User: Which surface does the binder cover on this target, a bacterial SpoVT-AbrB domain-containing protein?

Target sequence: MATHKVKMTLPPREIKRADATFDVERDGKKFGTLEISNGSIVWFPPYTQEGLKMSWKKFAQLMEEHATRVERR

Starting binder: SSDDDDDDDLDDELLLELGQVAVEALSMYLDVLAEEIEAAANGESDITAEELEELIEIYENDAANRRIIKRGVEKMEAASS

Computed backbone of the complex, before any changes:
């Protein structure tokens, strides 16, 4: 199906406090930019300056709710 | 007044794809952290003991996050296909 190419970009040698940035392509087109940090994830769509920030726990809860919602109805 | 409804802006397809990308990204990041932690443990790194403790905490936290997100991806993939 769709293929994703993920390219990690790290700031020079400051892993402990620097956000890791990932440029993501989907089928050869820019999908967006993912930033991960100690407690959260931020996703920037390719055509916006606004990021969607959430905790890892919230992100996991959303995924489980969407899977369960489909099965329950 | 839509802060609580922001999760509704992510349709199932986008949420699944973000989860798949996040798992791959965490795997790549964890590989880098593990290399740094091993180098420090072997005396091959200049980081301080305090910095090493922080790296280990980050690694453990991100590994837990990856496992939880991967489980969610698997559940969504099973439901959608």
């Amino acid at each position: 199906m769709a293929t994703h190419k993920v390219k990690m970009t790290l700031p020079p040698r400051e892993i402990k406090r620097a956000d890791a940035t990932f440029d993501v392509e989907r089928d050869g087109k820019k999908f967006g930019t993912l930033e991960i940090s100690n407690g959260s994830i931020v996703w920037f769509p390719p055509y916006t300056q606004e990021g969607l920030k959430m905790s890892w726990k919230k992100f996991a809860q959303l995924m489980e709710e969407h899977a369960t919602r489909v099965e329950r109805r | 007044s839509s802060d609580d409804d922001d999760d509704d802006d992510l349709d199932d397809e986008l949420l699944l794809e973000l989860g798949q990308v996040a798992v791959e990204a965490l795997s790549m990041y964890l590989d880098v952290l593990a290399e740094e932690i091993e180098a420090a443990a072997n005396g091959e790194s200049d980081i301080t003991a305090e910095e090493l403790e922080e790296l280990i905490e980050i690694y453990e936290n991100d590994a837990a996050n990856r496992r939880i997100i991967k489980r969610g991806v698997e559940k969504m993939e099973a439901a959608s296909s």

Model: It covers a largely hydrophobic face with charged edges. The binder's first helix crosses the target's strands, around V6, M8, F22, V24 and W43, and both binder helices meet the target's helix at W56, F59 and M63. All structures and outcomes here are model predictions, plausible but untested. Each mutant carries swaps in the binder and is compared with the template, the best design so far.

User: What do L33H, L55Q and I68V do? Both leucines rest on target I15, and the isoleucine on target A60.

Model: The calculation strongly disfavors this mutant and finds no reliable pose. Two hydrophobic side chains turn polar and another shrinks, which probably weakens packing.

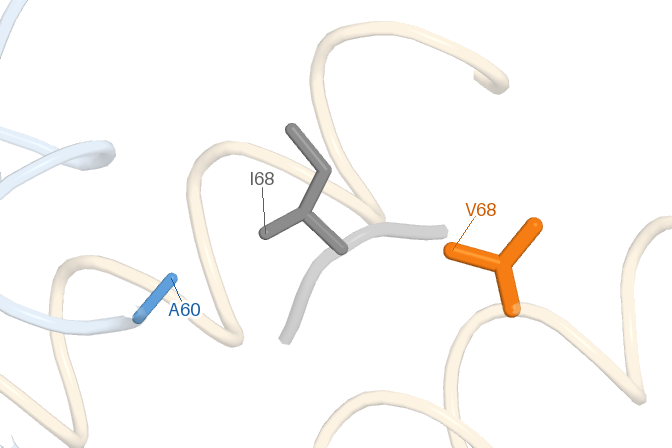
I68V beside target A60, with the old side chain gray, the new one orange and the target's residues blue. Each close-up shows one of several predicted models, with close polar atoms joined by dashes; the discussion ignores those that don't recur across predictions.

User: How about D5V, K75R and S80E? Only K75 has a steady partner, a salt bridge to target E64.

Model: This mutant is favored and becomes the template. V5 lies against target L52, K53 and M54, and binder L10 joins it on M54. R75 packs on target A67, hydrogen-bonds to T68 and pairs with E71, while E80 has no lasting contact. Valine plausibly suits that hydrophobic patch better than aspartate, and arginine offers more hydrogen-bond donors than lysine, but the credit is shared.

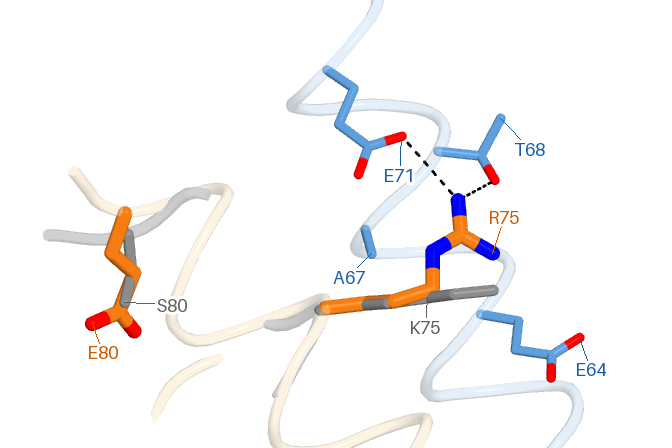
K75R and S80E with target E64, A67, T68 and E71.

User: And L15F, A25G and M28Q? On the target, the leucine touches F59, L62 and M63, the alanine F22, and the methionine V6 and M8.

Model: They are heavily disfavored. F15 loses target M63, G25 only grazes F22, and Q28 trades packing on V6 for a hydrogen bond to its backbone. Hydrophobic fit likely suffers, and glycine may also loosen the helix.

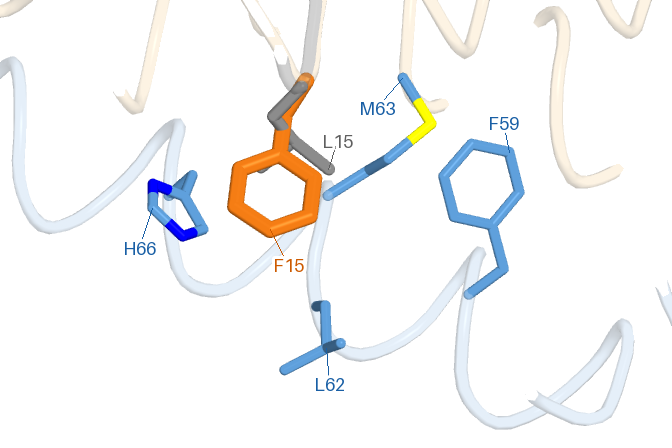
L15F with target F59, L62, M63 and H66.

User: What about S2T, L10Q and Q20G? L10 sits on target L52 and M54, while S2 and Q20 brush target K53 and H4, respectively.

Model: The calculation disfavors them. None of the new residues keeps a steady contact, and binder V5 slips off target M54. The loop may need leucine to hold that patch.

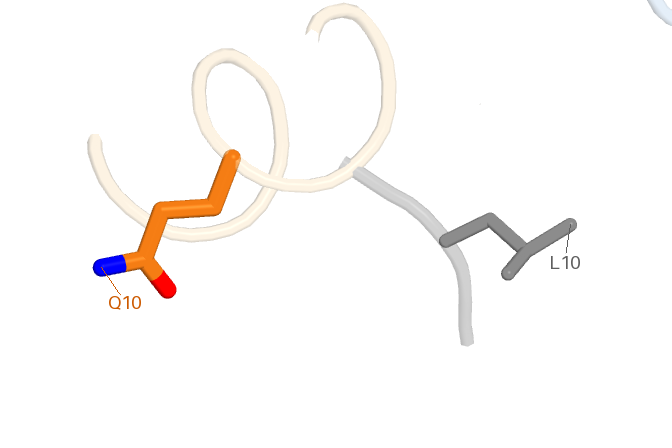
L10Q, with no target residue close enough to draw.

User: Suppose the swaps are D12L, I58T and V73L. D12 hydrogen-bonds to target H66, I58 grazes target K16, and V73 touches target M63.

Model: That mutant is disfavored. L12 still meets target H66 without the hydrogen bond, L73 stays on M63, and T58 has no stable partner. These modest changes don't clearly explain the result.

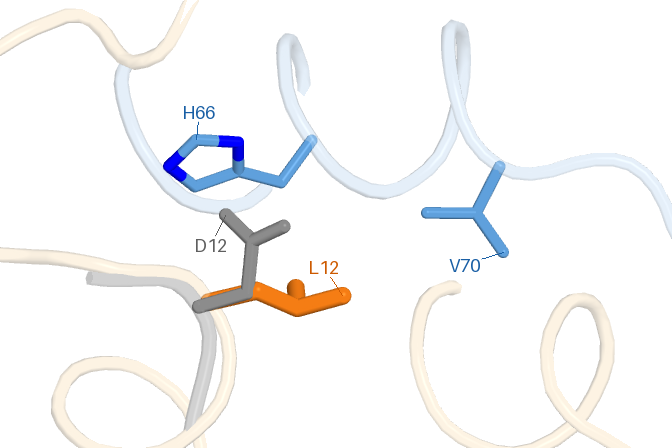
D12L with target H66 and V70.

User: How do E17Y, D62S and N65L fare? E17 lies on target H4 and F31 and pairs with R26. N65 rests on target W56, and D62 has no regular partner.

Model: They are strongly disfavored, leaving the binder's placement uncertain. Tyrosine cannot form the salt bridge, and leucine removes a polar group beside target W56. Either could matter.

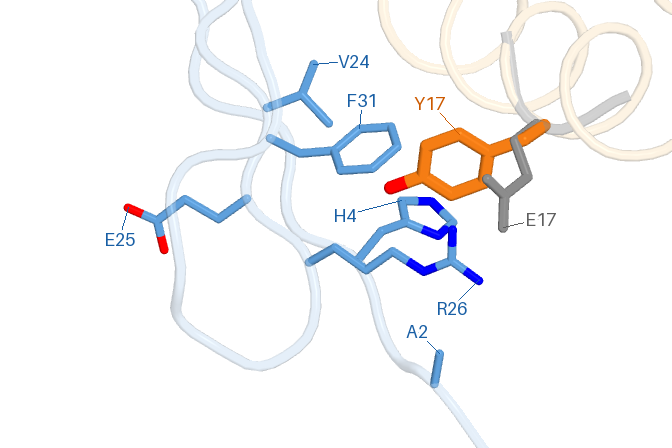
E17Y with target H4, V24, R26 and F31.

User: What happens with S1W, L26F and I69R? S1 skims target K53, L26 touches target W56, and I69 nestles among W56, F59, A60 and M63.

Model: The calculation comes down heavily against them, with no dependable pose. A charge in that hydrophobic cluster is a likely cause, though the added aromatic bulk may contribute.

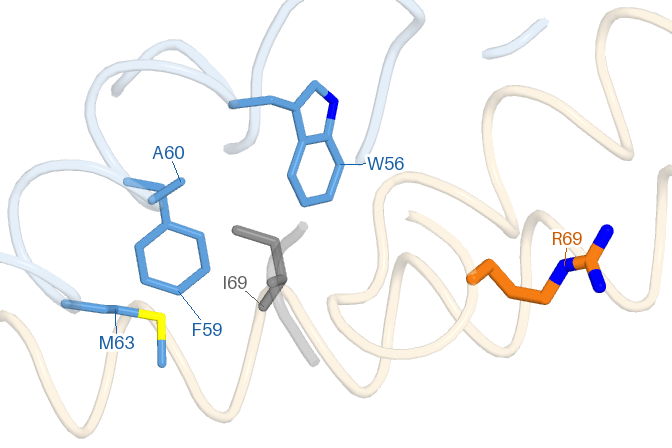
I69R with target W56, F59, A60 and M63.

User: And L26F with D4E and L55F? Besides L26 on target W56, D4 brushes target K53 and L55 contacts target K16.

Model: This set is strongly disfavored too. F26 reaches target I36 as well as W56, F55 shifts to target I15, and E4 has no steady contact. Binder I69 loses target M63, so the larger rings may disturb neighboring packing.

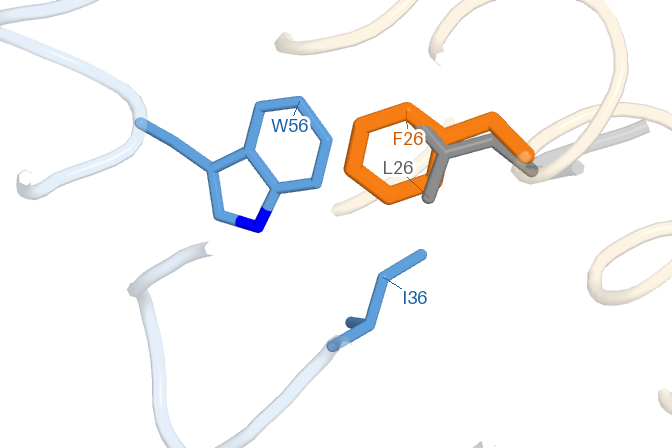
L26F with target I36 and W56.

User: What of V5I, E17R and E51G? V5 covers target L52, K53 and M54, and the glutamates pair with target R26 and K16, respectively.

Model: The mutant is sharply disfavored, and the model cannot place it reliably. Both salt bridges become impossible, and R17 would probably repel target R26.

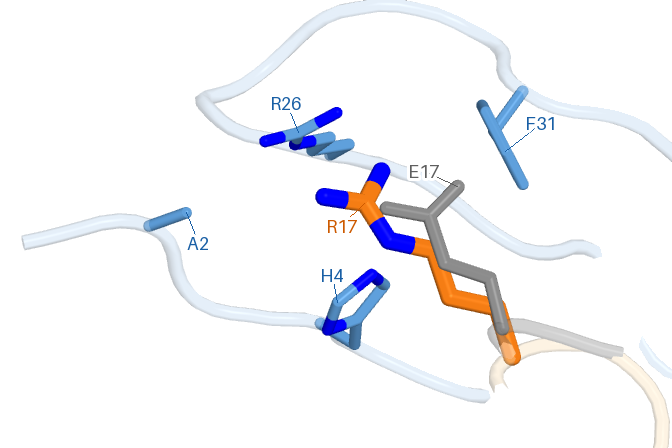
E17R with target H4, R26 and F31.

User: How about D12N, L14F and A22K? D12 bonds to target H66. L14 lightly touches target F31 and W43, and A22 target L34, W56 and F59.

Model: The calculation strongly disfavors these, giving no trustworthy pose. My suspect is the lysine, long and charged in a small hydrophobic space, but it isn't tested alone.

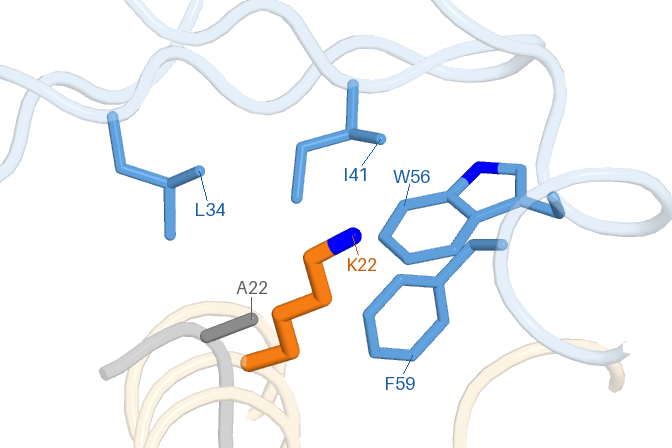
A22K with target L34, I41, W56 and F59.

User: And E51K, E54H and I69K? E51 pairs with target K16, E54 has no steady partner, and I69 occupies the cluster around target F59.

Model: These are heavily disfavored, again without a settled pose. Both positive residues tried at binder position 69 accompany this result, suggesting that burying charge there is costly. K51 may also repel target K16.

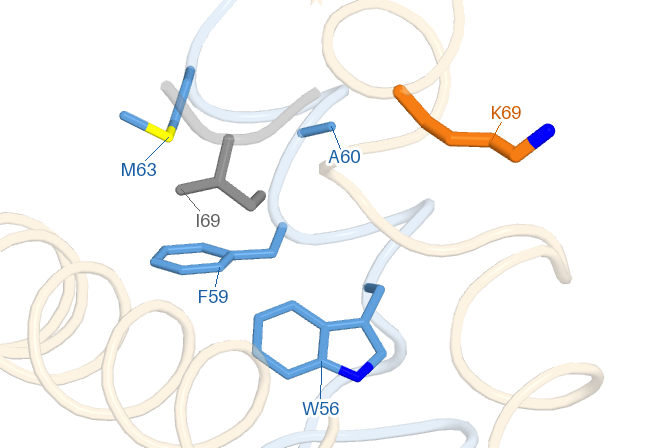
I69K with target W56, F59, A60 and M63.

User: What do L10W, E24D and E54L give? L10 packs against target L52 and M54, E24 against target V6, and E54 against nothing consistently.

Model: They give a disfavored mutant. W10 and L54 find no lasting partner, the shorter D24 hardly reaches target V6, and binder V5 loses M54. Tryptophan does not recover leucine's contacts, so shape seems to count alongside hydrophobicity.

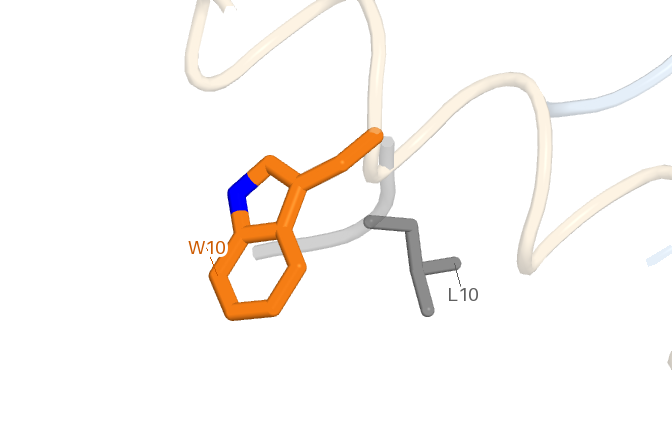
L10W, with no target residue near enough to show.

User: How do S2N, D6T and Y29R compare? S2 grazes target K53 and D6 has no steady contact. Y29 lies on target M8, L10 and A20 and bonds to the backbone of I15.

Model: The calculation favors them, making this the template. R29 hydrogen-bonds to the backbone of target A18 and packs along A18, A20 and I36, while binder N65 gains a bond to the backbone of target N38. Arginine's long stem and polar tip plausibly suit this edge. N2 and T6 have no regular partners, though they could help indirectly.

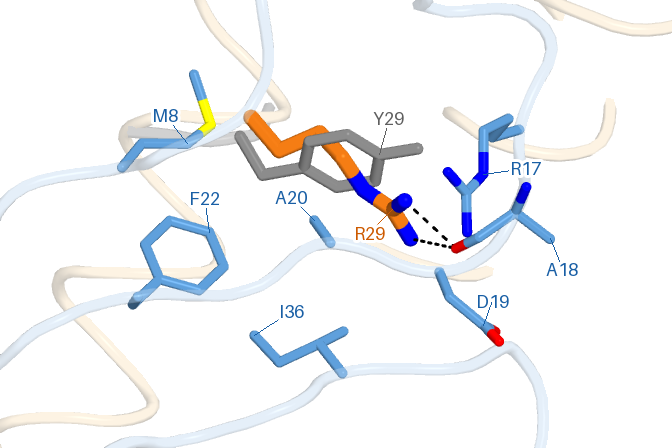
Y29R with target M8, A18, A20 and I36.

User: What about D12S, N65I and G72N? D12 bonds to target H66, N65 touches target W56 and bonds to N38, and G72 just reaches target M63.

Model: This combination is strongly disfavored. S12 keeps its hydrogen bond, N72 packs on target M63 and E64, and I65 retains only W56. Binder I69 also loses target A60, so the second helix may sit less well.

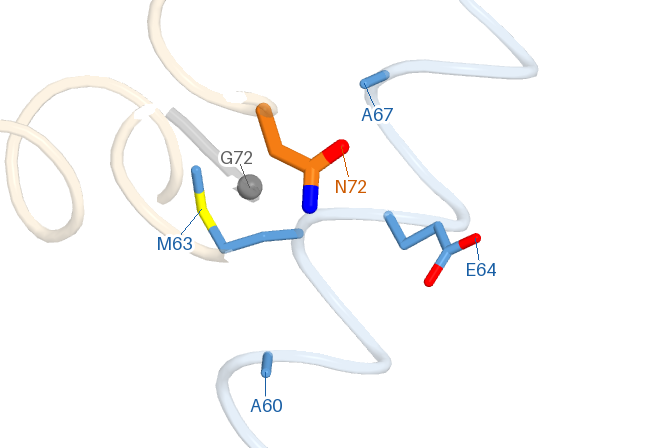
G72N with target A60, M63, E64 and A67.

User: And D12S and G72N with L14E instead? L14 rests on target F31.

Model: The calculation is about indifferent, so the template stays. E14 leaves target F31, S12 bonds to H66, and N72 bonds to the backbone of A60. This casts suspicion on N65I in the previous mutant, although L14E also differs. The bond from N65 to target N38 disappears here too, so its loss alone is an unlikely explanation.

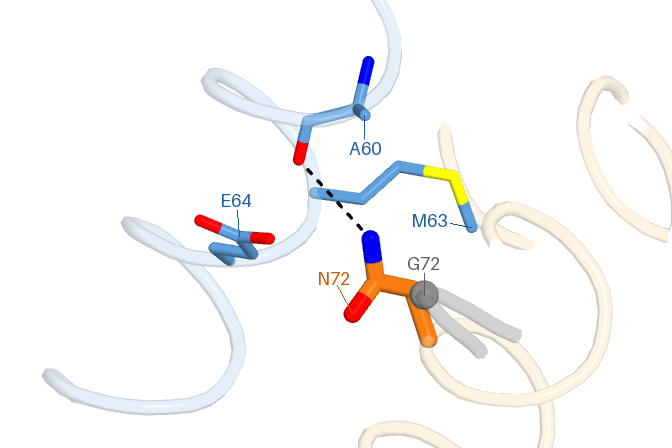
G72N with target A60, M63 and E64.

User: What comes of L15R, V21E and N61D? L15 contacts target F59, L62 and M63, V21 touches target H4 and V24, and N61 hydrogen-bonds to target N38.

Model: They are sharply disfavored, and no convincing pose emerges. Two charges land on hydrophobic surface, likely at a cost, and aspartate lacks asparagine's hydrogen-bond donor.

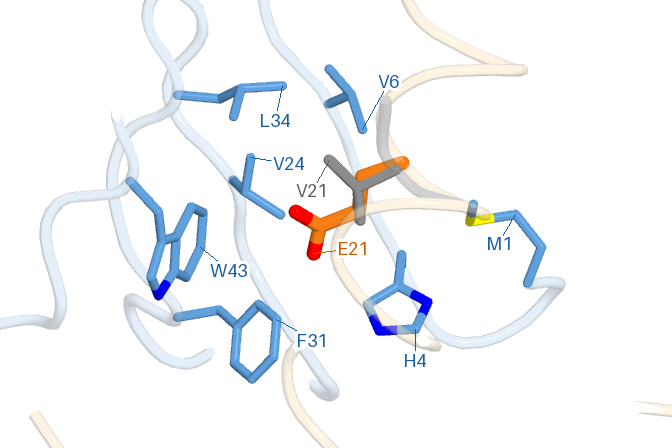
V21E with target H4, V24, F31 and W43.

User: How about D4E, D12P and V21I? D4 has no steady partner, D12 bonds to target H66, and V21 meets target H4 and V24.

Model: This mutant is favored by the calculation and takes over as template. I21 packs on target V24 and F31, P12 rests on H66 without a hydrogen bond, and E4 brushes K53. Isoleucine may fill the space better, and proline often suits the start of a helix, but neither effect is isolated.

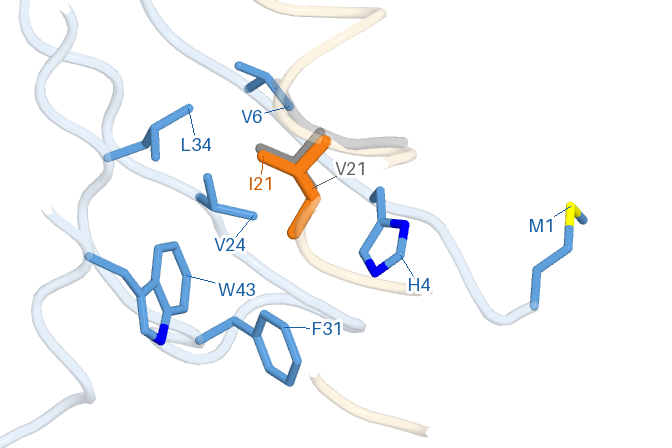
V21I with target H4, V24, F31 and W43.

User: And L15F, R29Q and G72N? L15 sits on target F59, L62 and M63, R29 bonds to target A18 and packs on A20 and I36, and G72 skims target M63 and E64.

Model: The calculation strongly disfavors them. F15 trades target F59 and M63 for H66, and Q29 touches only M8. N72 bonds to the backbone of target A60, as it does in the neutral mutant, so the other two swaps are likelier causes.

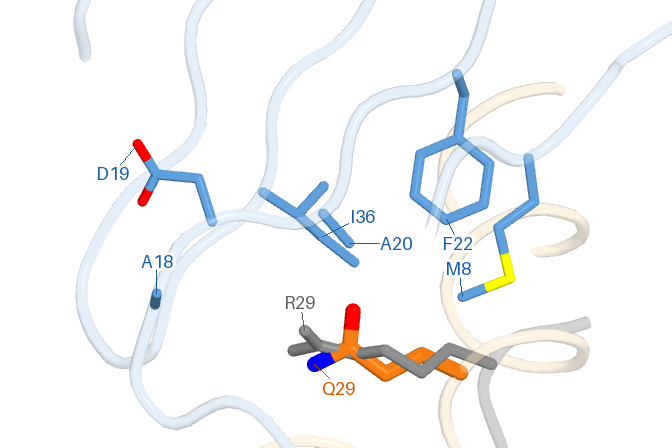
R29Q with target M8, A18, A20 and I36.

User: Which design is best overall?

Model: It is the template carrying S2N, D4E, D5V, D6T, D12P, V21I, Y29R, K75R and S80E. The calculation strongly favors it over the start and is confident in its interface.

Final binder: SNDEVTDDDLDPELLLELGQIAVEALSMRLDVLAEEIEAAANGESDITAEELEELIEIYENDAANRRIIKRGVERMEAAES

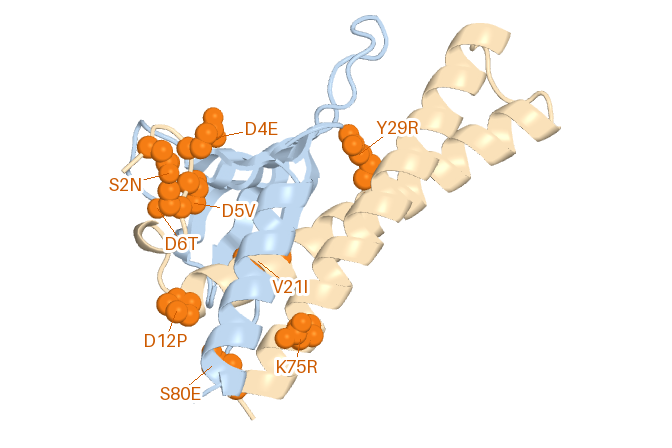
The final complex, with the target pale blue, the binder pale orange and side chains that differ from the start as orange spheres.

User: What does this target want from a binder?

Model: Since the swaps come in groups, the lessons are inferences. The predictions favor a well-fitted aliphatic center: binder L15 and I69 around target F59 and M63, L26 on W56, and I21 on V24 and F31. Binder A25 and M28 cover the strands, while V5 and L10 suit the patch at target L52 and M54.

At the edges they favor matched polar groups: binder E17 with target R26, R29 with the A18 backbone, N61 and N65 by N38, and R75 with E64 and E71. They argue against charges at binder positions 15, 21, 22 and 69, aromatic rings at 10, 15 and 26, and positive residues facing target R26 or K16.